The binder covers a patch of a DUF1579 domain-containing protein where β-strands form a floor of mixed hydrophobic and polar residues, bordered by loops carrying aromatic rings, prolines and arginines. All structures here are computed, and every verdict on binding comes from a prediction about the interface, not a measurement.

Target sequence: MKLLQQWAGNWAGEERIAATRWGPGGNALGVISARMELGGRILVQDYREERDGQPALQVHAVFVAEAEERFSLYWFDSYGFVPQQPAAGYWDGERLVFVRRSPRGQSRHIYTMPDARGYRFTLESSFDEGASWEPVLDADYGRAQTPG

Starting design, a helical minibinder of 71 residues: MTVEELRRAVEAYRTDGRIERFRAVHEQLNAALVEARGDPARTRAVNDLYDENLRLGFEHGLNLIRSIAAN

Binder helix 2 lies along target Y79, F81 and P103, helix 3 meets target W22 and R104, and the short helix 4 reaches the strands. Each variant is made from the best design so far, the incumbent, and compared with it. Swaps always refer to the binder.

N47Y+N63Y is expected to leave affinity about the same. Tyrosine at binder position 47 rests against target R104, as asparagine did. In the binder's loop, Y63 gives up hydrogen bonds to target E49 and R51, but still touches R51, reaches A56 and keeps the backbone hydrogen bond to Y79. The starting design remains the incumbent.

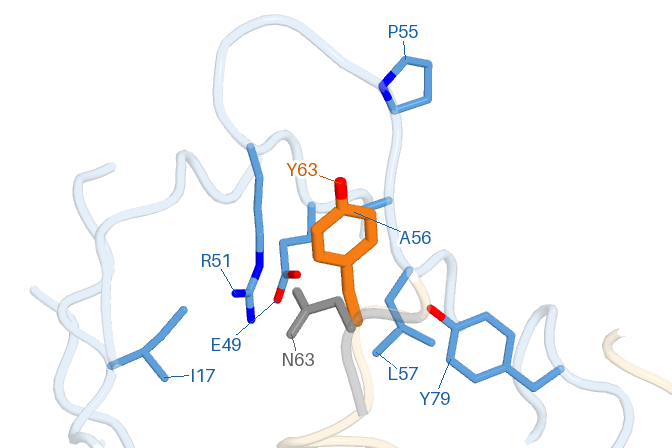
N63Y near target E49, R51, A56 and Y79, with the old side chain gray, the new one orange and target residues blue. Here and below, any dashes link polar atoms that lie close in one sampled model; a bond that most other predictions lack is treated as absent in the text.

I68V, in helix 4, is expected to enhance affinity. The isoleucine has no consistent partner, whereas the smaller valine meets target F81. Nearby, binder I65 gains target L123 and binder R66 gains a backbone hydrogen bond to target R100, while binder A69 loses target S107 and L123. Trimming the side chain may let the helix settle differently. This variant becomes the incumbent.

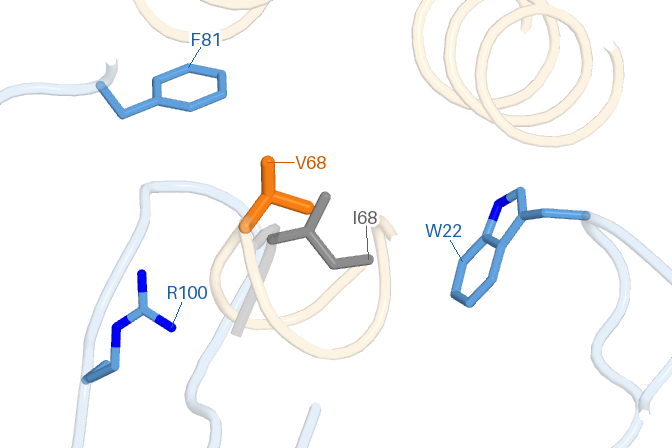
I68V with target W22, F81 and R100.

G57A+A69L is predicted to enhance affinity. Binder position 57, in helix 3, makes no lasting target contact either way. Binder A69 lies by target R100 and R101, its backbone bonded to S102. Leucine instead fits among target W22, S107, L123 and V136 and restores the backbone bond to S107. Filling this largely hydrophobic pocket plausibly helps, though replacing glycine could also steady helix 3. Both swaps are carried forward.

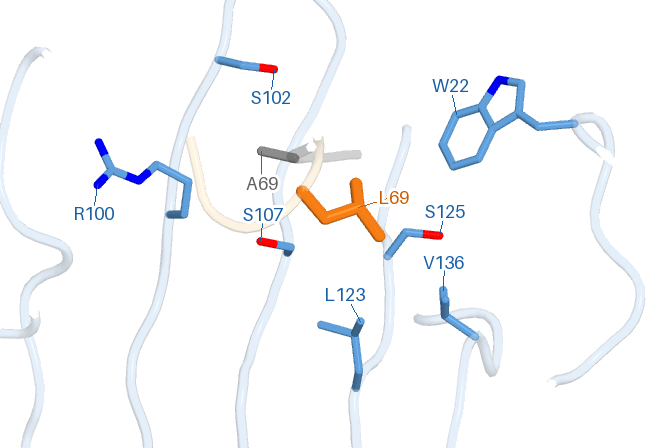
A69L among target W22, S107, L123 and V136.

With R23S+N63D, predicted affinity hardly moves. In helix 2, serine loses the arginine's hydrogen bond to the target Y79 backbone and only grazes F81. Binder D63 forms a salt bridge with target R51 but loses its own backbone bond to Y79, and binder R66 switches its salt bridge from target E15 to E49. Gains and losses may cancel, and neither swap is kept.

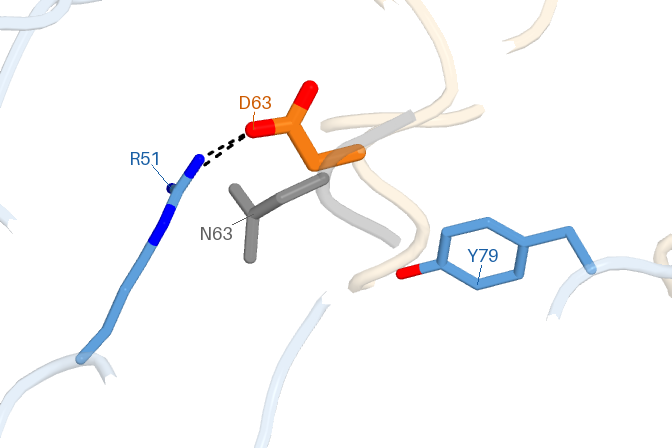
N63D beside target R51 and Y79.

L54Y+N63W is expected to reduce affinity. Both larger rings keep the old partners: target W22 for binder position 54, and target R51 and Y79 for position 63. Elsewhere, binder D51 and R55 lose contacts with target R21, suggesting that added bulk disturbs the seating of helix 3. The effect cannot be assigned to either swap, and the incumbent stays.

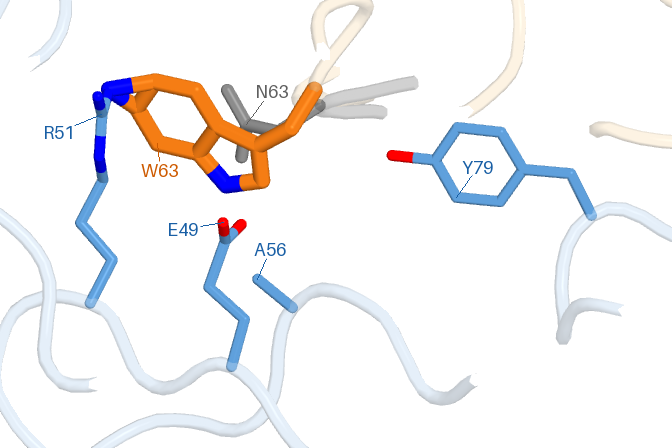
N63W with target E49, R51, A56 and Y79.

N63S on its own is predicted to reduce affinity. Serine keeps the backbone bond to target Y79 and hydrogen-bonds to E49, but no longer lies against R51. That loss may matter, since tyrosine and aspartate both engage target R51 in the neutral variants. Tryptophan does too, however, so the contact alone guarantees nothing. Asparagine stays.

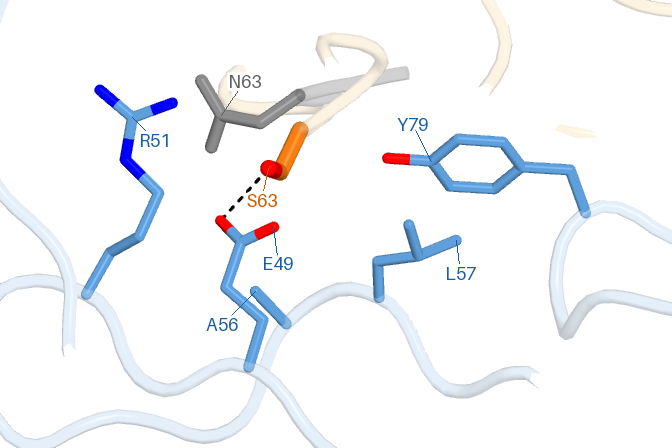
N63S near target E49, R51 and Y79.

For N47Y+R66L, the expectation is sharply reduced affinity. Binder R66 extends from helix 4 across target L57, W75, F121 and L123, ending in a salt bridge to E15 and a hydrogen bond to target Y47. Leucine keeps most of the hydrophobic contact but can make neither polar bond. Binder position 47 still touches target R104, and its swap also appears in a neutral variant, so the missing arginine is the likelier cause. The pair is dropped.

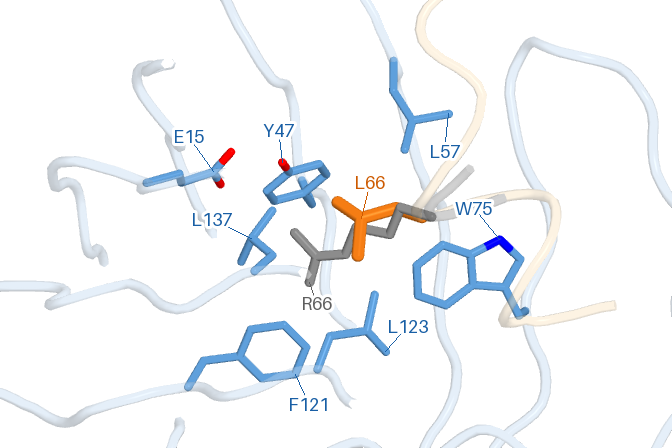
R66L among target E15, Y47, L57, W75, F121 and L123.

L69F+A70R is expected to reduce affinity. Binder F69 leaves target L123 and V136 for the region around S102, G105 and F127. Binder R70 gives up the alanine's contact with target W75 and backbone bond to R100, turning toward F81 and V82. Together these side chains seem too large for the seat of helix 4, and neither is kept.

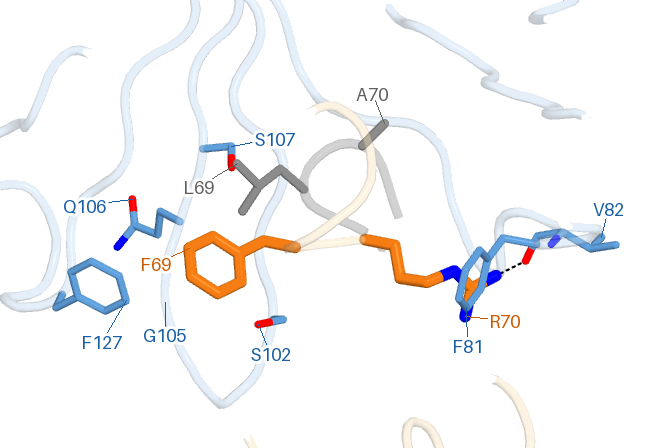
L69F+A70R with target F81, V82, S102, S107 and F127.

The single swap A70L reduces predicted affinity. Leucine retains target W75 and the backbone bond to R100, and adds side-chain contact with R100 and H109. Farther away, binder R55 loses its hydrogen bond to target R21, and binder L62 leaves target Y79. Extra bulk against the strands may shift the rest of the binder, so alanine remains.

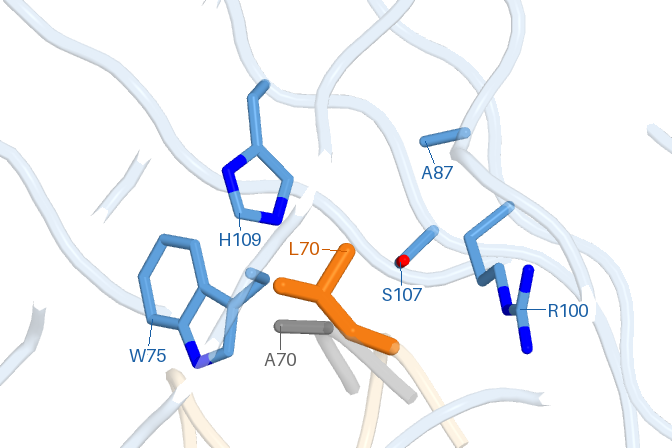
A70L against target W75, R100 and H109.

R55L+R66V is expected to reduce affinity. In helix 3, L55 still touches target W22 but cannot make the arginine's hydrogen bond to the R21 backbone. Binder V66 reaches only target L57 and L123, losing the bonds to E15 and Y47. This again points to the value of arginine at 66, although neither variant isolates it. The incumbent holds.

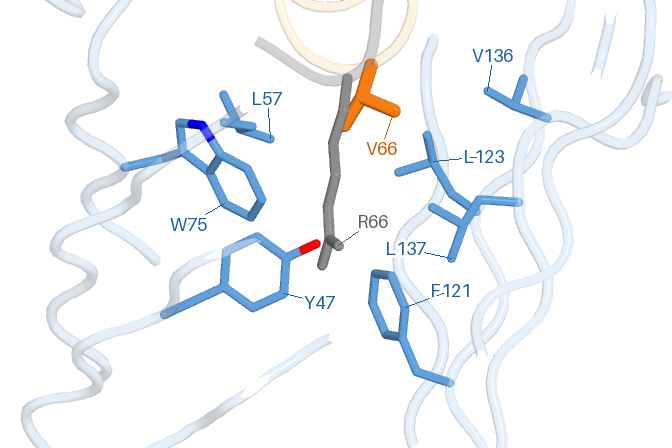
R66V with target Y47, L57, W75 and L123.

R23M leaves expected affinity essentially unchanged. Methionine lies along target G80 and F81 as arginine does, without the hydrogen bond to the Y79 backbone. That bond therefore appears dispensable, but the swap offers no clear gain and is not adopted.

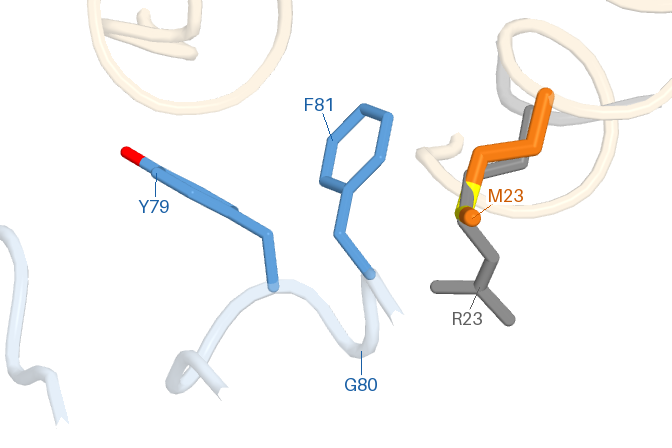
R23M alongside target Y79, G80 and F81.

R23Y+N71R is predicted to reduce affinity. Binder Y23 only brushes target Y79, while R71, at the binder's C-terminus, stays on target F81 and has a backbone bond to R100. Binder F22 loses target F81, binder L62 leaves target Y79, and binder N63 loses its backbone bond there. A looser hold on this aromatic loop may explain the result, and both swaps are discarded.

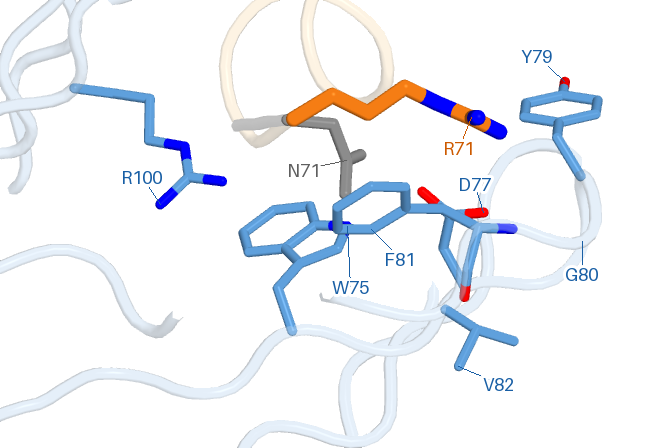
N71R near target W75, Y79, F81 and R100.

From N30W+N71W, reduced affinity is expected. In helix 2, W30 adds target S102 to the existing P103 contact, and binder W71 spreads over target W75, F81, P83 and R100. Meanwhile binder N47 loses target R104, and binder R55 loses its bond to target R21. The large rings may gain local contact at the expense of helix 3. Neither is retained.

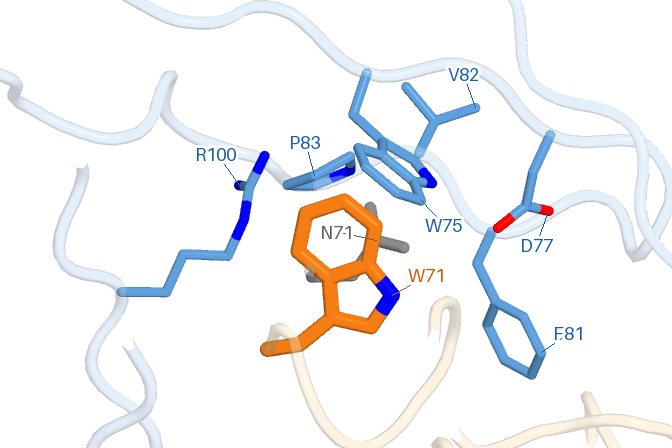
N71W among target W75, F81, P83 and R100.

D51E, in helix 3, is expected to reduce affinity greatly. Glutamate preserves the charge and the salt bridge to target R104, but loses the aspartate's hydrogen bond and close contact with target W22. Binder R55 also leaves that tryptophan. Aspartate, shorter by one methylene, seems to have just the reach to engage both target residues, and it stays.

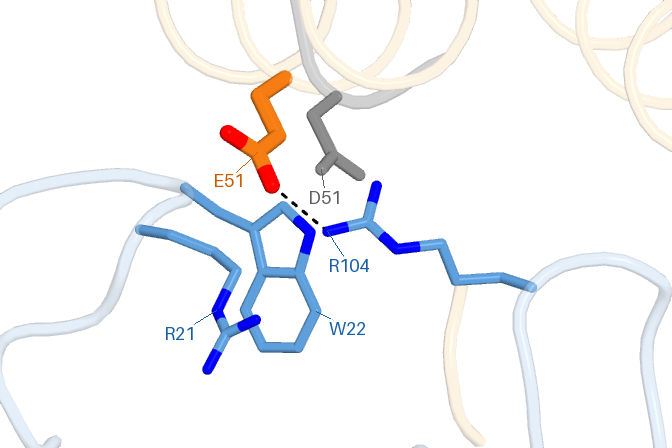
D51E with target R21, W22 and R104.

N30E+F58R is expected to enhance affinity. Binder E30 touches target P103, and binder R58, in helix 3, touches target P24, just as their predecessors do. The new arginine also sits near the like charge of target R51, which is normally unfavorable. The contacts do not explain the gain, and neither swap can take sole credit. The pair joins the incumbent.

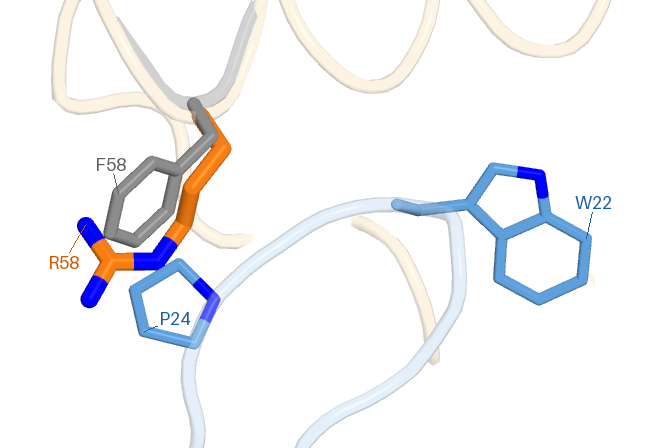
F58R beside target W22 and P24.

L69R is predicted to reduce affinity severely. The variant cannot be placed reliably on the target, so its contacts are unknown. The leucine it replaces sits among target W22, L123 and V136, where a long, charged side chain would probably be costly to bury. Leucine is kept.

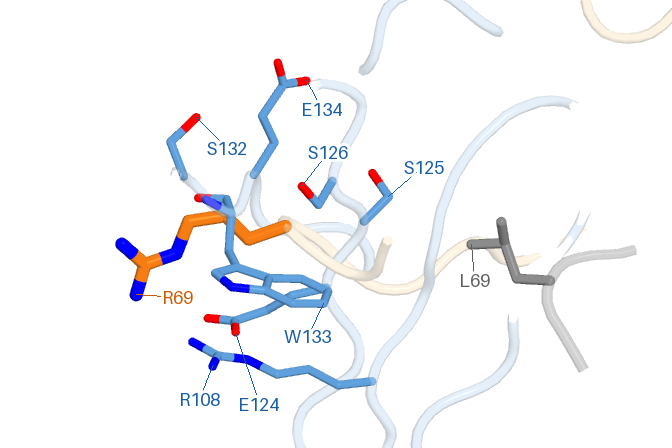
L69R laid onto the incumbent's pose, with target R108, E124, S125 and W133.

The best design overall carries N30E+G57A+F58R+I68V+A69L. Its interface is modelled with confidence, and together the swaps are expected to enhance affinity greatly over the start.

Final sequence: MTVEELRRAVEAYRTDGRIERFRAVHEQLEAALVEARGDPARTRAVNDLYDENLRLAREHGLNLIRSVLAN

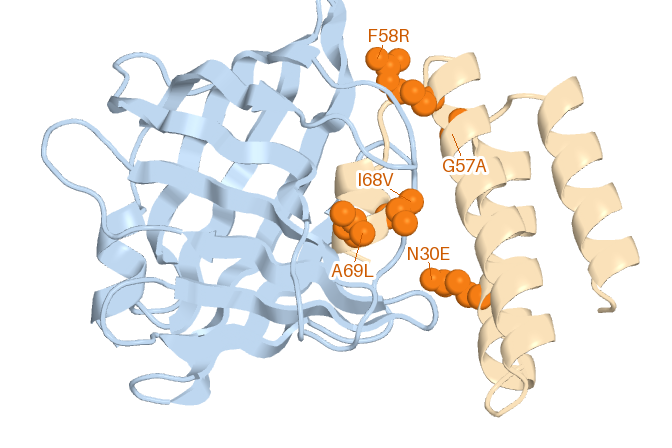
The final complex, with the target pale blue, the binder pale orange and side chains that differ from the start as orange spheres.

Against this target, the predictions favor a closely fitted helix 4: valine at binder position 68 against target F81, leucine at 69 in the pocket of target W22, L123 and V136, and a small alanine at 70 over target W75. Arginine appears preferred at 66, where it crosses hydrophobic residues to reach target E15 and Y47. On helix 3, they favor aspartate at 51, linking target W22 and R104. In the binder's loop, asparagine at 63 suits target R51 and Y79. Binder E30 and R58 are supported only as a pair, and A57 only alongside L69, while position 23 tolerates methionine.

The predictions argue against arginine at binder position 69, extra bulk at 70, a longer acid at 51 and serine at 63. Less certainly, since the evidence comes from paired swaps, they also disfavor purely hydrophobic residues at 66 and large side chains at 71.